# Fitting a helical minibinder to arsenate reductase

The binder covered a surface of Nocardioides arsenate reductase made of a helix, neighbouring strands and their loops, where charged side chains lay among nonpolar ones.

Target sequence: MDQSASGDAPGTGLAWADVEACTLPTADRPLRVAEFDDLFTTSLRSIDQPSDTYAHLVLTGDIELAHRARRLVEAEMACCSFFTFTISEPQPGNVSLDIDVLPAHAGVLTGLLDHARAVLAAAS

Starting binder, 84 residues: SVLEEIEKVLEDLETIERIMKKNFRYSLQRIRDIKAATDVLSKEEREREIEEIIKLYLKVYRENKKEFEKKLRELEELLEELEQ

Predicted starting complex, target first:
């Protein structure tokens, strides 16, 4: 048990999964975080956040990208999600992902996007 | 101030309405796409997938409606403060 961590940031890499408004057990949250990490690492190209309740993400990849993204976000919304996701595919392998949250949950969107931005920055 | 709070609640109501419209549009388009996927999905598979989309739509709709009604009550309370 190493407790050297006066500089440790709680919830690093899992910030939106740690939001207490969601009652989902912690064990389930890490699995879904990993799936979003994989999607963002392989496919995320840009993030535009016009407000604290709305973001627009652009993803590119293979022709199965939209199917994979839909499965992930629909599973998230079916579980214990604060997000409303909407996906369109203007061209095969080019996916637009809109993310909306209720105003009370703006912090959850911030957490997800901080994570997504970190992934995007590491890829550049 | 009460006036600033009223504006914020109205902005929240507008945001919730926009989210509810997006949820409806997405769900409808998903159902249309599933209906059209006759070359990839059997009729039974299409019906099962449409059932899941409807369940998801209703779940998200109920959550949004609950928050919308809460904001309406907040607006009513602010109206009462303004009338004093």

All complexes were modelled, and every effect on binding was computed from those models rather than measured. Each variant was made from the parent sequence, the best design up to that point, and only edits giving a predicted gain were carried forward. Residues belong to the binder unless marked as the target's.

## Helix 1 across the target's strands

T15→F + K22→Y + L56→Y + V60→E gave a large predicted loss. In the parent sequence, T15 rested on target P103, K22 formed a salt bridge with target D100, and L56 lay against target E74, M77 and A78. The variant could not be placed reliably, perhaps because it removed a charge pair while adding bulky rings.

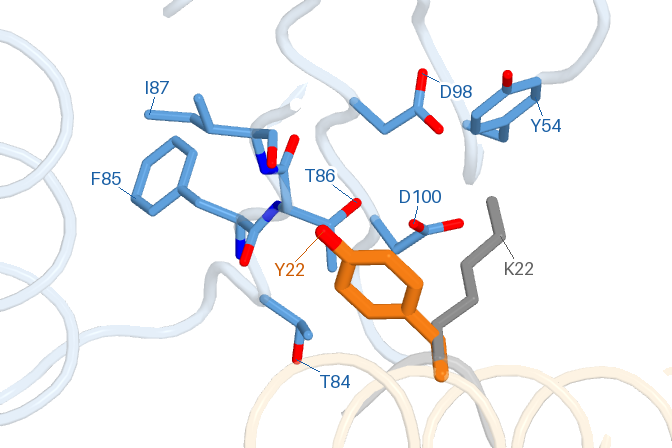
K22→Y overlaid on the parent pose near target T84, D98 and D100, with the old side chain gray, the new one orange and target residues blue. Throughout, dashed lines are the polar contacts of just the one model drawn; the text goes by what most predictions agree on, which may be fewer bonds.

With D12→K + R30→Y, predicted affinity fell sharply. D12 had touched target P103, while R30 had paired with target E74 despite lying near the positive target R70. No dependable pose emerged, so the lost salt bridge was only a possible cause.

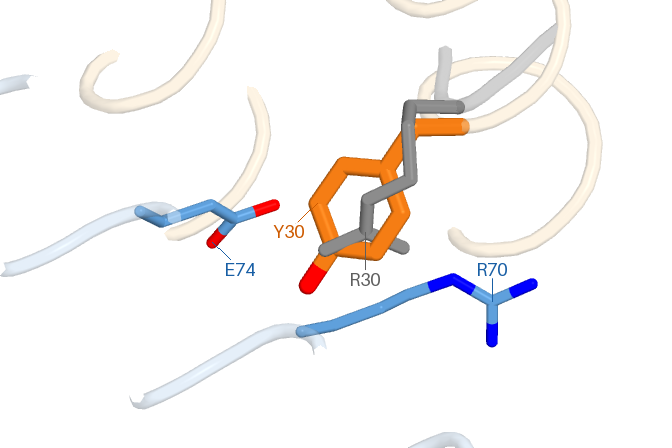
R30→Y beside target R70 and E74.

K22→V + L56→M was predicted to diminish binding. Valine touched target T84 in place of the salt bridge to target D100, and methionine met target C80 instead of leucine's patch on the helix. The binder shifted, gaining a salt bridge from K8 to target D52 but losing the hydrogen bond from Y26 to target E74.

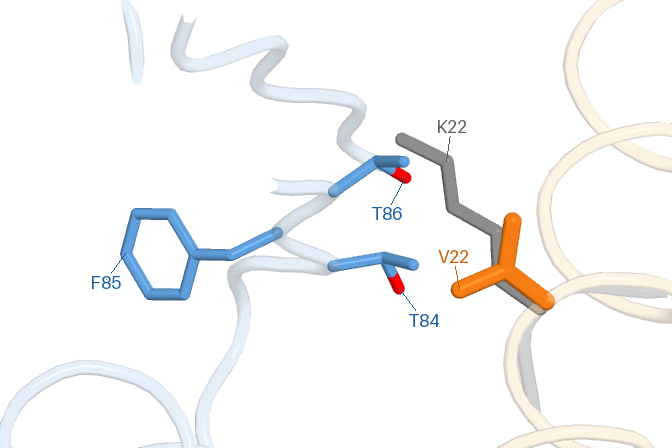
K22→V near target T84, F85 and T86, with the old binder overlaid on the new pose.

E5→K + Y26→Q + Y57→R + E77→R produced a predicted gain and became the parent sequence. Glutamine gave up tyrosine's hydrogen bond to target E74 but stayed against target T86. R57 reached target M77, whereas Y57 had lacked a steady partner, and positions 5 and 77 remained out of contact. Elsewhere, N23 gained a hydrogen bond to target T84. Arginine's long aliphatic stem may have suited the methionine, although no edit was tested alone.

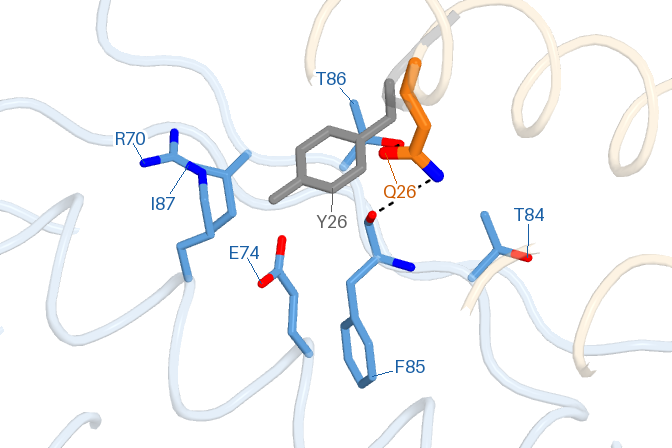
Y26→Q among target E74, T84, T86 and I87.

Predicted affinity dropped steeply for I16→F + K22→S + Q26→T + E63→L. I16 had fitted against target L102 and P103, and E63 against target S81. The variant had no convincing placement; plausibly, the shorter side chains at 22 and 26 could not reach target D100 and T86.

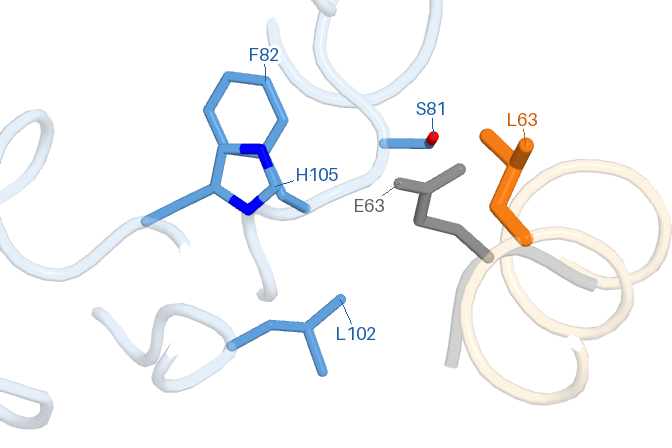
E63→L overlaid on the parent pose near target S81, F82 and L102.

D12→E + K22→M + V60→I + E67→D brought a predicted loss. The binder adopted a different pose, with M22 on target E74, M77 and A78, I60 on target T86 and D98, and D67 paired with target R70. Since the other edits were conservative, removing lysine's charge may have released helix 1 from the strands.

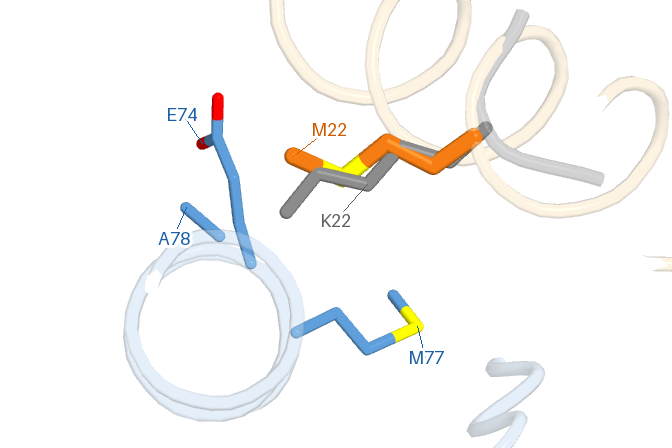
K22→M by target E74, M77 and A78, with the old binder overlaid on the new pose.

## Beside target R70 and E74

N23→Q + Q26→N + R30→H + L56→V was predicted to diminish binding greatly. Q23 kept the hydrogen bond to target T84, and N26 bonded to the backbone of target F85. However, H30 lost steady contact, and the shorter V56 only grazed target M77 and A78. K59, E63 and E67 also lost contacts, suggesting that helix 2 had loosened.

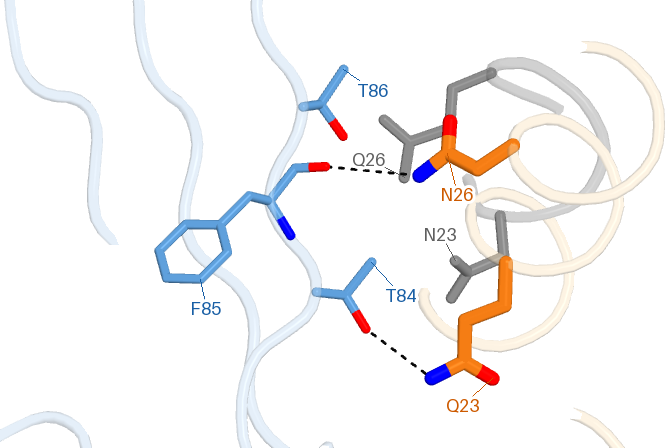
Q26→N and N23→Q alongside target T84, F85 and T86.

The variant N23→V + R30→I + I53→L + V60→A showed a large predicted loss. It removed the polar groups that had engaged target T84 and E74 and shortened the side chain against target S81. Any of these changes could have mattered, as the resulting pose was uncertain.

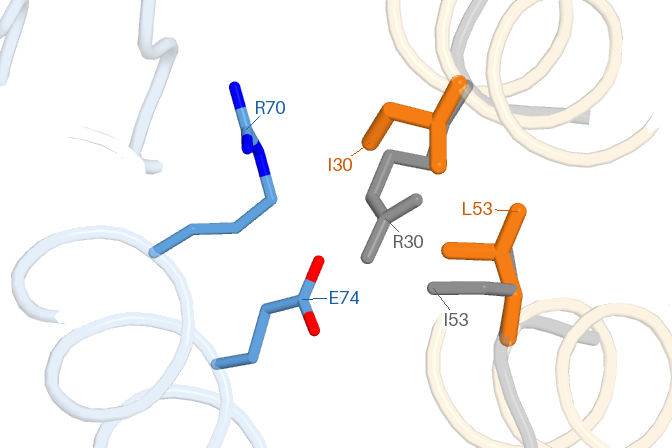
R30→I and I53→L overlaid on the parent pose near target R70 and E74.

For R30→D + N64→A, predicted affinity fell. Reversing the charge exchanged partners: D30 formed a salt bridge with target R70 but now faced a like charge in target E74. Alanine scarcely reached target L102, against which N64 had rested.

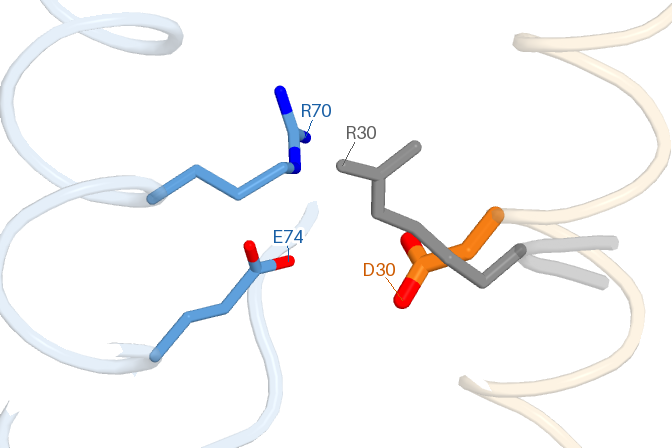
R30→D with target R70 and E74.

For R30→D + Y61→H, predicted affinity rose, and both edits were kept. D30 again lay near target E74, this time without a salt bridge, and position 61 had no steady contact before or after. Elsewhere, Q26 and R57 gained hydrogen bonds to the backbones of target I87 and F85, respectively, and I53 settled against target E74, while N23 left target T84. Comparison with the preceding variant suggested that N64 was worth keeping, that H61 helped indirectly, or both.

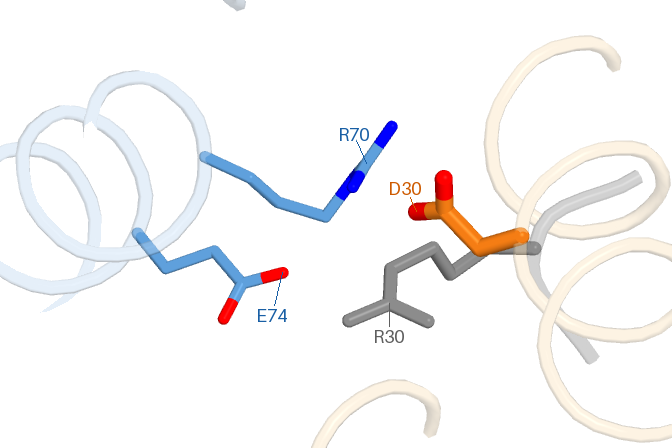
R30→D next to target R70 and E74.

## Helix 2 and the outer face of helix 1

T15→N + I53→V + R57→M + E67→F led to a large predicted loss. These positions had touched target P103, E74, M77 and L102, respectively. No trustworthy pose remained, but methionine lacks the side-chain donors with which arginine can bond to a backbone, as at target F85.

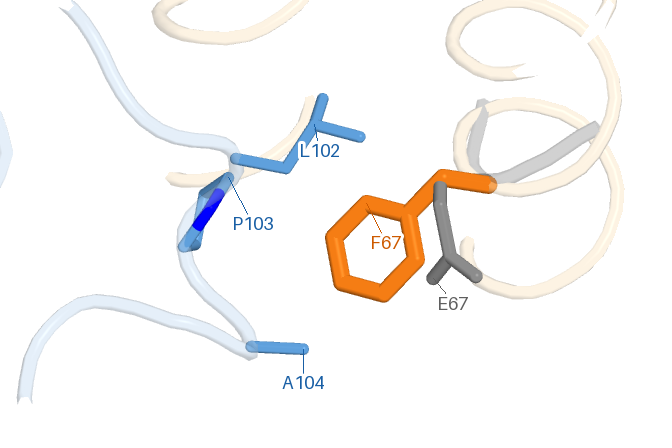
E67→F overlaid on the parent pose near target L102, P103 and A104.

R57→L + K59→E sharply lowered predicted affinity. The original residues had hydrogen-bonded to the target backbone at F85 and A78. Neither leucine nor charged glutamate can donate a side-chain hydrogen bond, which may explain why the model found no secure placement.

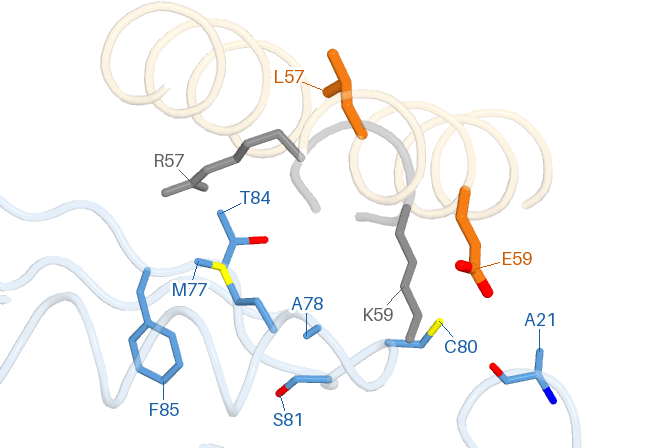
R57→L and K59→E near target M77, A78, S81 and F85.

L3→E + R25→N was predicted to boost binding and entered the parent sequence. Neither position touched the target steadily before or after, so the contacts did not explain the gain.

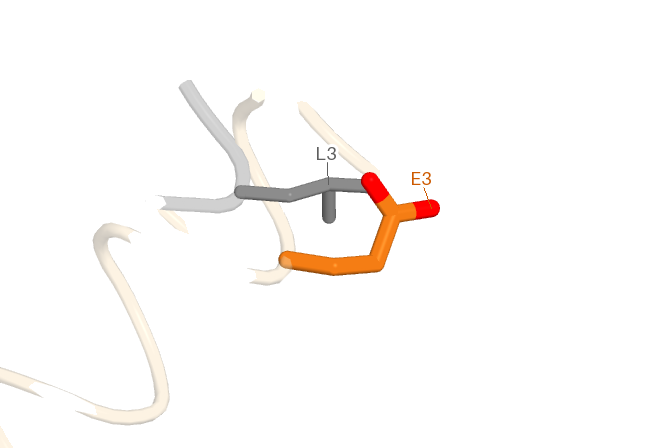
L3→E, with no target residue close enough to be drawn.

## Around target T84 and S81

D12→K + I19→D + D30→S + I53→V caused a large predicted loss. I19 had lain against target T84 and D100, so aspartate would have put a negative charge beside another while removing nonpolar surface. That was a plausible cause, though the accompanying edits and an unresolved pose left it unproven.

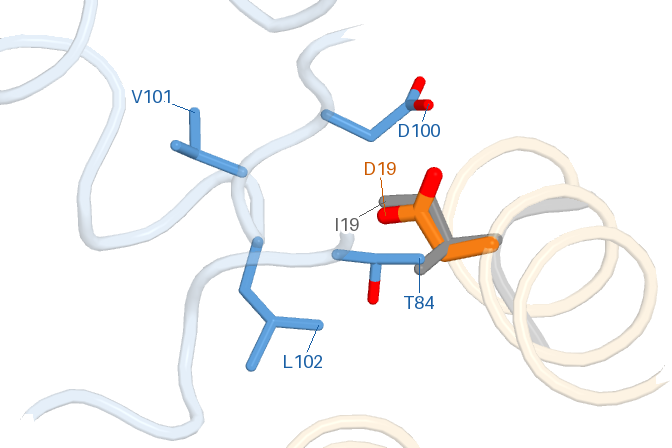
I19→D overlaid on the parent pose near target T84, D100, V101 and L102.

After R57→M + V60→H, predicted affinity fell far below that of the parent sequence. Neither new residue held a steady contact, whereas R57 had engaged target M77 and F85, and V60 had nestled against target M77 and S81. The binder shifted, and K22 lost a salt bridge with target D98. Histidine may have been too large or polar for valine's place.

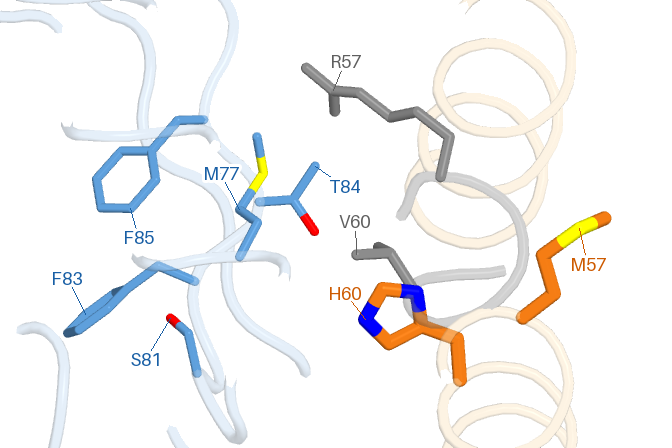
V60→H and R57→M among target M77, S81, T84 and F85.

K59→Y + E63→Y resulted in a predicted loss. Both rings touched target S81, and Y63 also reached target F82 and L102. However, the hydrogen bond to the backbone of target A78 disappeared, V60 left target S81, and N64 left target L102. The added aromatic surface apparently did not repay these losses.

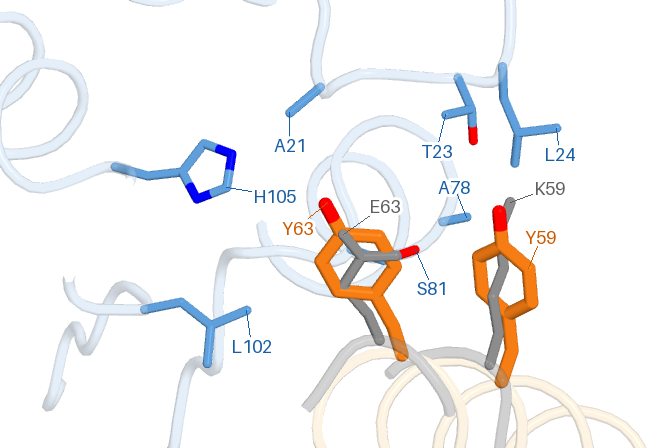
E63→Y and K59→Y near target A78, S81, L102 and H105.

## The whole interface

The best design carried L3→E + E5→K + R25→N + Y26→Q + R30→D + Y57→R + Y61→H + E77→R. It showed a large predicted gain over the start and a confidently modelled interface.

Final sequence: SVEEKIEKVLEDLETIERIMKKNFNQSLQDIRDIKAATDVLSKEEREREIEEIIKLRLKVHRENKKEFEKKLRELERLLEELEQ

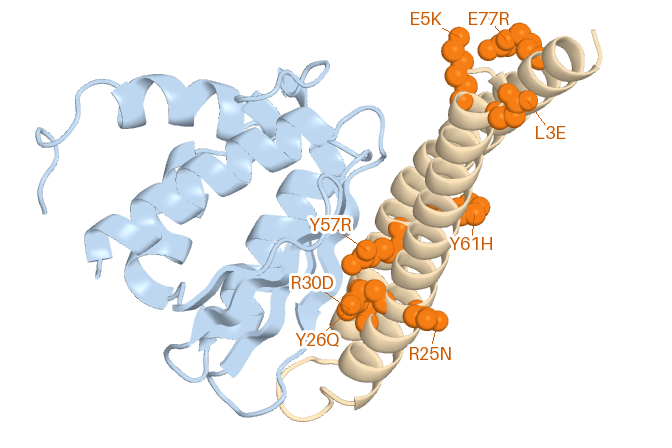
The final complex, with the target pale blue, the binder pale orange and side chains that differ from the start as orange spheres.

On helix 1, the predictions favored nonpolar I16 against target L102 and P103, nonpolar I19 against target T84 and D100, and positive K22 beside target D98 and D100. Polar Q26 reached the backbone of target I87, while the merit of aspartate at 30 remained unclear.

On helix 2, they favored aliphatic I53, L56 and V60 over target E74, M77, A78 and S81, long hydrogen-bond donors at 57 and 59 for the target backbone, and N64 against target L102. Because edits were always combined, these preferences were inferences. The predictions argued against neutralizing position 22, charging 19, removing the donors at 57 and 59, or reshaping the side chains at 56 and 60.